Mutating a Nanobody at Its Interface with a Glutaredoxin Family Protein

The starting design is a 121-residue nanobody that sits against the strands and neighboring loops of a glutaredoxin family protein from Candidatus Marinimicrobia.

Target sequence: MIKHYPLLRFYTKENCQLCNVALEIVKRVAKKLKFTLETVDITQSDDLMMKYGIEIPVIEIDGNLEFKNEVNEKDLLRSIKKYSTEYVT

Starting nanobody: QVQLVESGGGLVQAGGSLRLSCAASGFTSGIVEMRWYRQAPGKEREWVAAINAEGGDTYYADSVKGRFTISRDNAKNTVYLQMNSLKPEDTAVYYCNVADDKDGDFYTPYWGQGTQVTVSA

This is the structural model for those sequences.
């Protein structure tokens, strides 16, 4: 069985409406595919605030930047599947 | 309490080898995948390798394929990373990570504290 469960890092902060919308999409995708989710509060790091402060929500998958500001379910599913199967040897 | 303890890091010359270990403890059940990540100074943490708990399938980032081998000792809940043909660009803190099926819709990640690998020219 070819199953890698990619790590999805979701960069967010409190009072971010776009982040809330994106997180609901992430939750819907989680009902269809299994992956690892880690949320990262960018306000806890000056470096993260400088890097992502106007771009959140940001989604990295296995360390690769995939989405900024917004995401739709179809694109997220496709991106997660890419990392689930791309590394099979 | 879940703990992940990495070991085996150190200083090695280019072309050399190291074997990293990560001992997992405190898990009740539900480990679905064990992984290695690394973070070089000034860079984001990047995925290196994974081993699926069921069936033992292995996965590698392109940058390490053919040089690194991930393996697992099921009896000890320990994952290993055999690193051969090391290059200076492999210099990083290497982190153990476990995907745990604890509850909910997602797998939950747990991280070790990291072990330094330094590859000199």
């Amino acid at each position: 069985m070819i199953k890698h469960y990619p790590l999805l890092r979701f960069y967010t902060k409190e009072n971010c409406q776009l982040c809330n919308v994106a997180l609901e999409i992430v939750k819907r995708v989680a009902k269809k595919l299994k992956f690892t989710l880690e949320t990262v509060d960018i306000t806890q790091s000056d470096d993260l605030m400088m890097k992502y402060g106007i771009e959140i929500p940001v989604i990295e998958i296995d360390g690769n930047l995939e989405f900024k500001n917004e995401v739709n379910e179809k694109d997220l599913l496709r991106s997660i599947k890419k990392y689930s199967t791309e590394y099979v040897t | 309490q879940v703990q992940l303890v990495e070991s085996g890091g150190g200083l090695v010359q280019a072309g050399g080898s190291l074997r990293l270990s990560c001992a997992a403890s405190g898990f009740t059940s539900g480990i679905v995948e064990m992984r290695w990540y690394r973070q070089a100074p000034g860079k984001e943490r990047e995925w290196v390798a994974a081993i699926n708990a069921e069936g033992g399938d292995t996965y590698y980032a392109d940058s390490v394929k053919g040089r690194f081998t991930i393996s697992r000792d099921n009896a000890k809940n320990t994952v290993y990373l055999q690193m051969n043909s090391l290059k200076p660009e492999d210099t990083a803190v290497y982190y153990c990570n476990v995907a745990d099926d604890k509850d909910g819709d997602f797998y939950t990640p747990y991280w070790g504290q990291g072990t330094q690998v330094t590859v000199s020219a």

Residues are numbered sequentially along each chain, without an antibody numbering scheme. The nanobody's CDR1 and CDR2 loops meet the target's N-terminal segment around H4 and Y5, while CDR3 runs alongside target residues K34 to E38. The framework also takes part, with Y37 hydrogen-bonded to target D62 and E44 forming a salt bridge with target K51.

Every structure and every change in binding described here is predicted by computation, and none is confirmed by measurement. Each trial mutates the best design so far, called the template, and is compared with it. Mutations always refer to the nanobody.

Trial 1 makes Y107N in CDR3. The tyrosine lies against target Y5, K34, F35 and T36, and its backbone hydrogen-bonds to that of target F35 and L37. Predicted affinity is far lower, and the mutant cannot be placed reliably on the target. Asparagine could still offer the backbone bonds, so the likely loss is the broad surface of the ring.

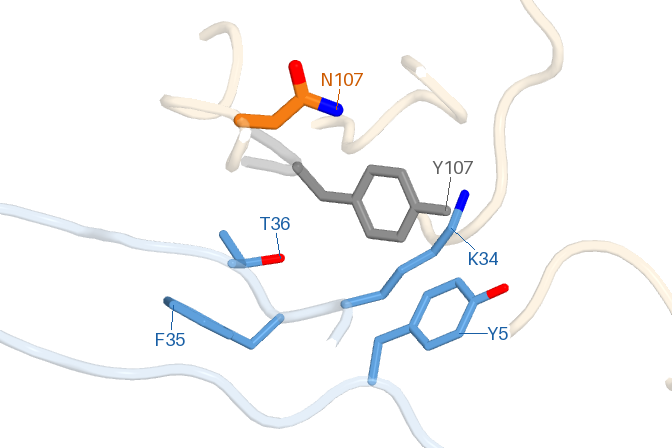
Y107N beside target Y5, K34, F35 and T36, with the old side chain gray, the new one orange and target residues blue. These views use one predicted model apiece and draw its polar contacts as dashes; a bond that most other predictions lack is treated as absent in the text.

Trial 2 makes R35Q, replacing a CDR1 arginine that hydrogen-bonds to target T36 and the backbone of target Y5. The R35Q form is predicted to grip the target much less tightly, and its position is uncertain. Glutamine can donate hydrogen bonds, but it is shorter and uncharged, and probably cannot bridge the same partners.

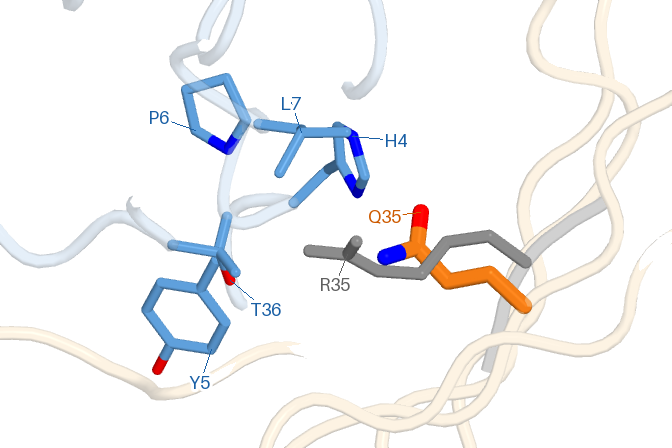
R35Q with target H4, Y5, P6, L7 and T36.

Trial 3 puts isoleucine in place of that same hydrogen-bonding arginine. The R35I mutant should bind far less avidly than the template, according to the model, which finds no dependable arrangement for it. With both a polar and a nonpolar substitute faring poorly, the site appears to need arginine's combination of reach and hydrogen-bond donors.

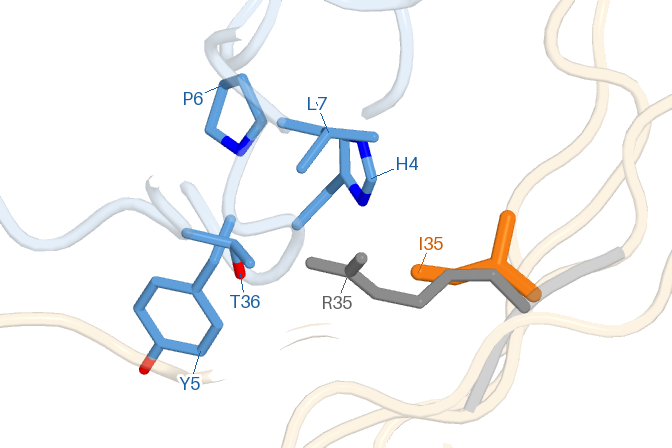
R35I with target H4, Y5, P6, L7 and T36.

Trial 4 combines A99F and P109D in CDR3. The alanine only grazes target T36, whereas the proline nestles against target L7, T36, L37 and E38. Per the model, binding moves sharply downward, and no trustworthy complex emerges. Aspartate would bring a negative charge near target E38, and phenylalanine might crowd the interface, but the two effects cannot be separated.

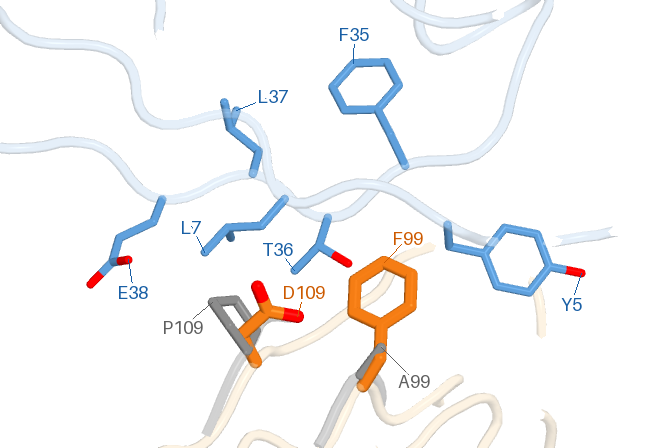
P109D and A99F, laid onto the template's pose, with target Y5, L7 and F35 to E38.

Trial 5 makes P109K alone, changing the proline that rests on target L7 and T36 to E38. Predicted affinity is far lower, with no well-defined binding position. Although lysine could in principle pair with target E38, the result suggests that proline's compact nonpolar ring, or the constraint it places on the backbone, matters more.

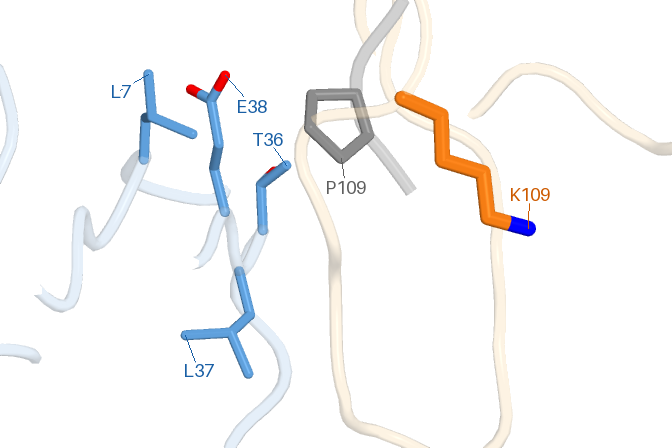
P109K, laid onto the template's pose, with target L7, T36, L37 and E38.

Trial 6 pairs E33S with P109S. Besides the proline's contacts along the target's strands, this involves a CDR1 glutamate that lies against target H4 and Y5, hydrogen-bonding to H4 and the backbone of Y5. The double-serine form is expected to grip much less tightly, and its placement is unresolved. Serine probably has too little reach for one role and too little nonpolar surface for the other, though either mutation could account for the drop.

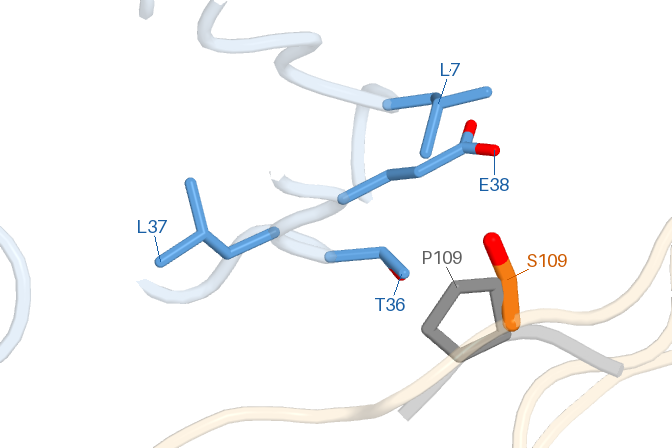
P109S with target L7, T36, L37 and E38.

Trial 7 makes T108V at a CDR3 position that only brushes target T36. The T108V mutant is predicted to bind about as avidly as the template, which is kept. Valine makes the same slight contact. The two side chains are similar in shape, and the threonine hydroxyl seems to contribute little.

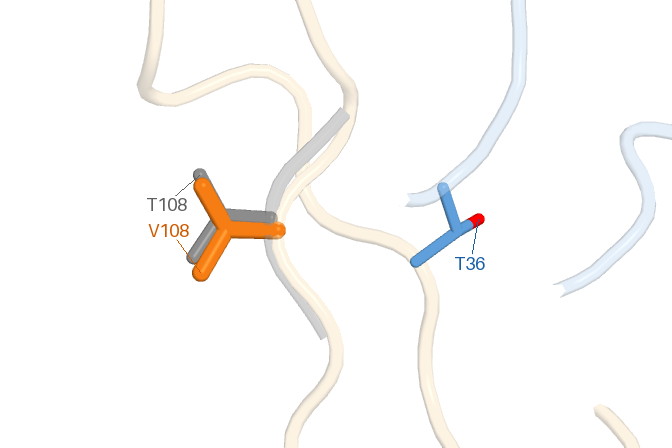
T108V with target T36.

Trial 8 combines D105F and Y107E. The CDR3 aspartate lightly touches target A30, K31 and K34, while the tyrosine covers target Y5 and K34 to T36. Modelled binding moves steeply downward, and the complex is no longer predicted with confidence. Losing the ring at 107 could be explanation enough, given trial 1, so little can be concluded about phenylalanine at 105.

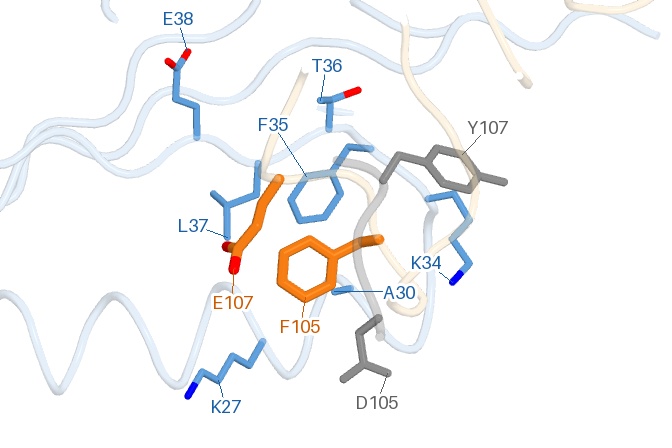
Y107E and D105F, laid onto the template's pose, with target K27, A30 and K34 to E38.

Trial 9 makes D105V alone, replacing the aspartate that skirts target A30, K31 and K34. Predicted affinity is essentially flat, and the template stands. Valine settles against target A30, and a hydrogen bond involving backbone forms with target K34. These gains may simply offset the loss of a negative charge near the lysines.

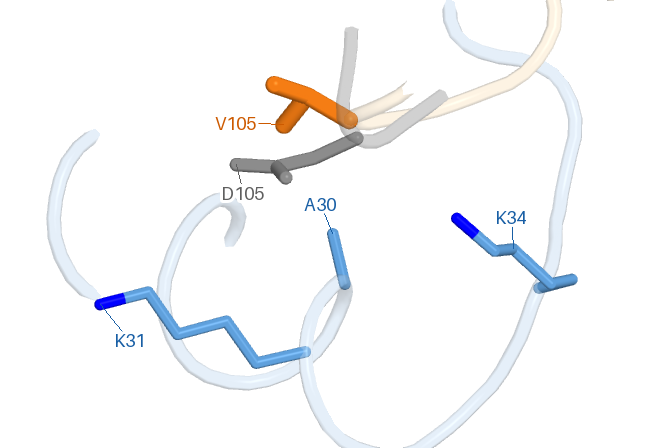
D105V with target A30, K31 and K34.

Trial 10 joins D57E to Y107Q. The CDR2 aspartate has only a glancing contact with target I2, and the tyrosine lies along target Y5 and K34 to T36. This form is predicted to grip far less tightly and has no reliable orientation on the target. D57E is not tested alone, but the result fits the earlier trials in which a polar side chain replaces the ring at 107.

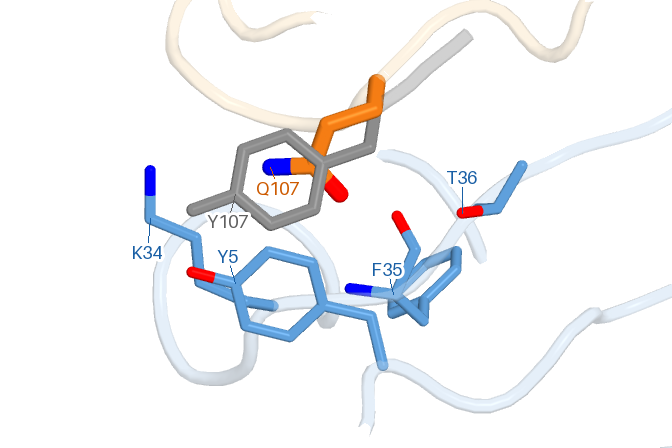
Y107Q with target Y5, K34, F35 and T36.

Trial 11 makes G104E and D105P in CDR3, where the glycine grazes target K34 and the aspartate grazes target A30, K31 and K34. The mutant should, by prediction, bind much as the template does, and it is not carried forward. The glutamate finds no lasting partner, while the proline leans on target A30. As in trial 9, this contact brings no net gain, suggesting a tolerant edge of the interface.

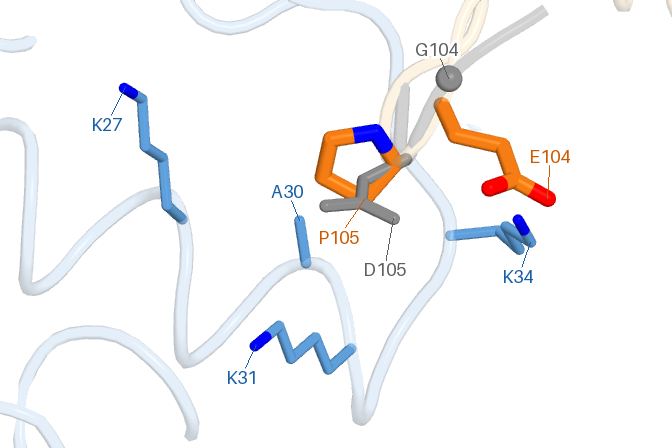
D105P and G104E with target K27, A30, K31 and K34.

Trial 12 combines D57Y and Y59W in CDR2. The aspartate skims target I2, and the tyrosine rests against target K3, H4 and Y87. Per the model, binding moves upward, and the double mutant becomes the template. Y57 now lies against target I2 and Y87. W59 spans target I2, K3, H4 and T85 and hydrogen-bonds to the backbone of T85, while the nanobody's N52 loses its bond to the backbone of target K3. The larger aromatic surfaces plausibly cover more of the target's two terminal segments, although the credit belongs to the pair.

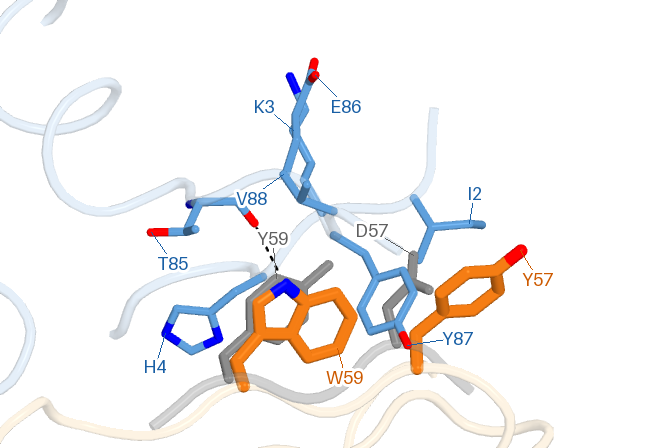
Y59W and D57Y with target I2 to H4 and T85 to V88.

Trial 13 makes F106Y in CDR3, where the template's phenylalanine contacts target F35 and L37. Predicted affinity is higher, and this mutant is the new template. The tyrosine lies against target A30 and L37. It may seat the ring a little differently on this nonpolar patch, but its hydroxyl shows no hydrogen bond to the target, and the contacts do not clearly explain the gain.

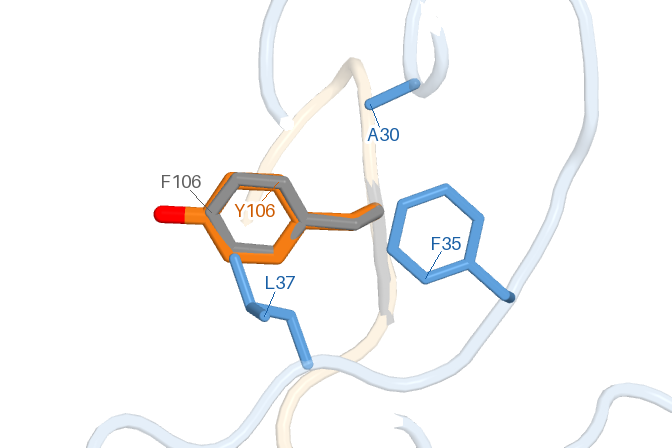
F106Y with target A30, F35 and L37.

Trial 14 pairs Y57L with P109D. The tyrosine touches target I2 and Y87, and the proline sits on target L7 and T36 to E38. The resulting form is expected to grip much less tightly, and the model cannot settle its position. Every variant lacking P109 has fared poorly, which makes P109D the likelier cause and leaves the effect of leucine at 57 unknown.

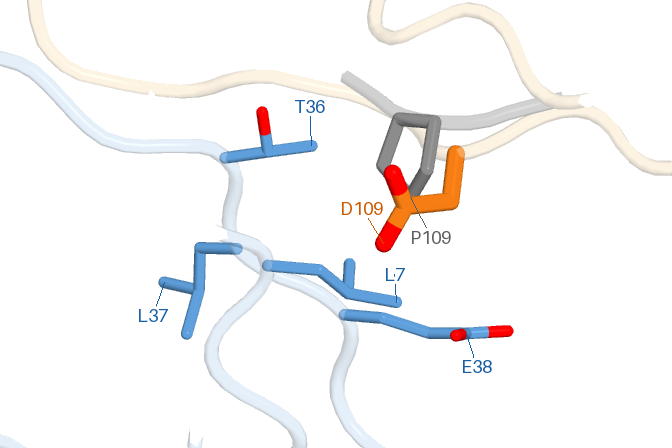
P109D, laid onto the template's pose, with target L7, T36, L37 and E38.

Trial 15 makes Y107A, removing the ring that meets target Y5, K34, F35 and T36. The Y107A mutant is predicted to bind far less avidly than the template. Alanine retains the backbone bonds to target F35 and L37 and still touches Y5 and T36, but its side chain no longer reaches K34 and F35. Elsewhere, nanobody V32 and E33 gain contact with target Y5, D101 forms a salt bridge with target K34, and W59 loses its packing against target T85. The backbone pairing and these new contacts apparently cannot make up for the missing ring.

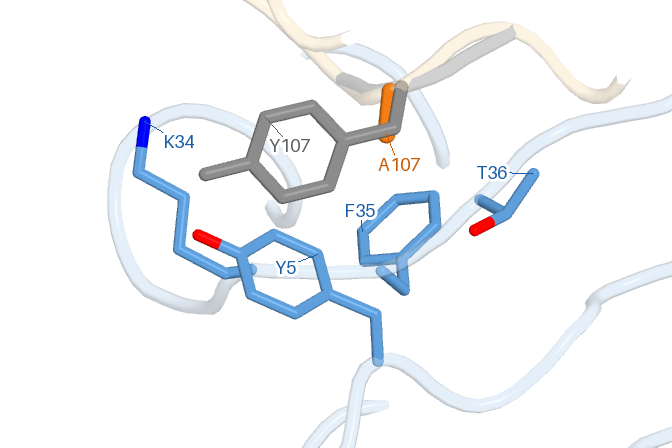
Y107A with target Y5, K34, F35 and T36.

Trial 16 makes Y107F, taking just the hydroxyl from the side chain that covers target Y5 and K34 to T36. Computed binding moves upward, and the mutant becomes the template. Phenylalanine preserves the packing and backbone bonds. In the framework, E44 gains a hydrogen bond to target Y52, and W47 a backbone-to-backbone bond with target D62. The ring thus seems to be the essential feature, and shedding the hydroxyl may let the whole nanobody seat more closely.

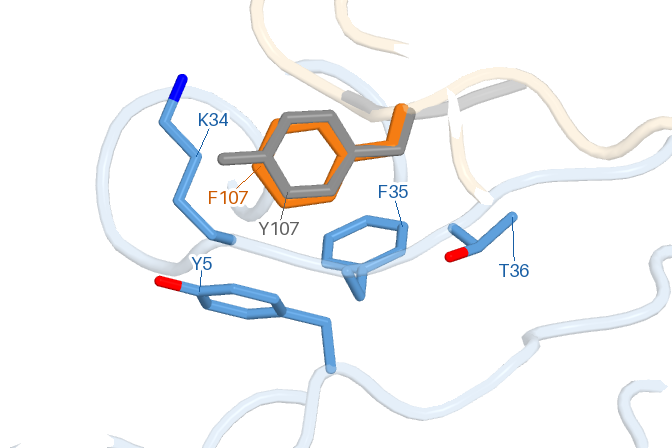
Y107F with target Y5, K34, F35 and T36.

Trial 17 combines V32L and Y106T. The CDR1 valine is in marginal contact with target Y5, while the tyrosine now lies across target A30, F35 and L37. Predicted affinity is far lower, and no credible binding arrangement is found. Threonine is probably too small to cover the nonpolar patch, though crowding by the leucine cannot be excluded.

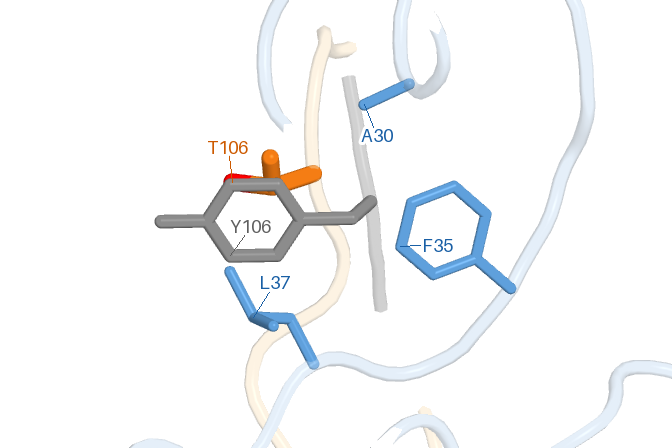
Y106T with target A30, F35 and L37.

Trial 18 makes G104L at the CDR3 glycine that only brushes target K34. The G104L form is predicted to grip much less tightly, and its placement is uncertain. So slight a contact does not explain the loss. Leucine may disturb the shape of the loop, but glycine is not strictly required, since glutamate is tolerated alongside D105P in an earlier template.

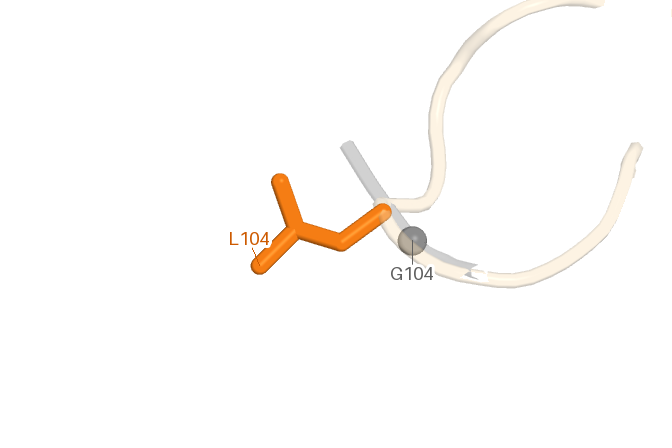
G104L, with no target residue close enough to be drawn.

Trial 19 makes D100V at a CDR3 position with no persistent target contact. The D100V mutant should bind more avidly than the template, according to the model, and it takes the template's place. Valine makes no stable contact either, and the bond between nanobody E44 and target Y52 disappears. The contacts do not account for the gain, which might arise indirectly through the conformation of CDR3.

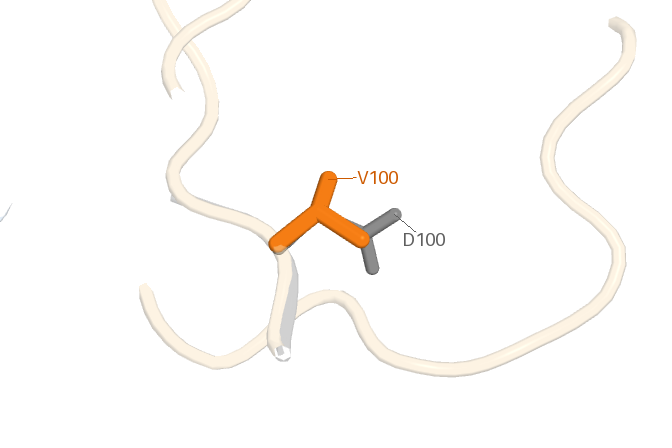
D100V, with no target residue close enough to be drawn.

The best design overall carries D57Y, Y59W, D100V, F106Y and Y107F. It is predicted to bind far better than the starting nanobody, and its interface is modelled with confidence.

Final nanobody: QVQLVESGGGLVQAGGSLRLSCAASGFTSGIVEMRWYRQAPGKEREWVAAINAEGGYTWYADSVKGRFTISRDNAKNTVYLQMNSLKPEDTAVYYCNVAVDKDGDYFTPYWGQGTQVTVSA

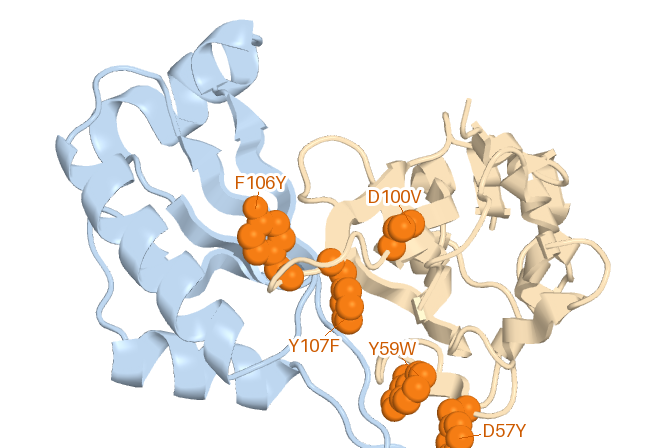
The final complex, with the target pale blue, the nanobody pale orange and the side chains that differ from the start as orange spheres.

For this target, the predictions favor a CDR3 that pairs its backbone with target F35 and L37 and covers the surrounding surface with rings. Nanobody position 107 needs an aromatic side chain, preferably phenylalanine. Proline suits 109, over target L7 and T36 to E38, and tyrosine suits 106, near target A30 and L37. Valine is preferred to aspartate at 100, for reasons the interface does not reveal.

Toward the target's termini, the predictions favor arginine at 35, bridging target Y5 and T36, and the pair Y57 and W59 against target I2 to H4, T85 and Y87. E33 retains its bonds to target H4 and Y5, though it is never tested alone, and the framework contacts are not tested at all. Positions 105 and 108 accept modest substitutions without predicted benefit. The changes to avoid are a small or nonaromatic polar residue at 107, replacement of R35 or P109, leucine at 104 and, less certainly, loss of the ring at 106.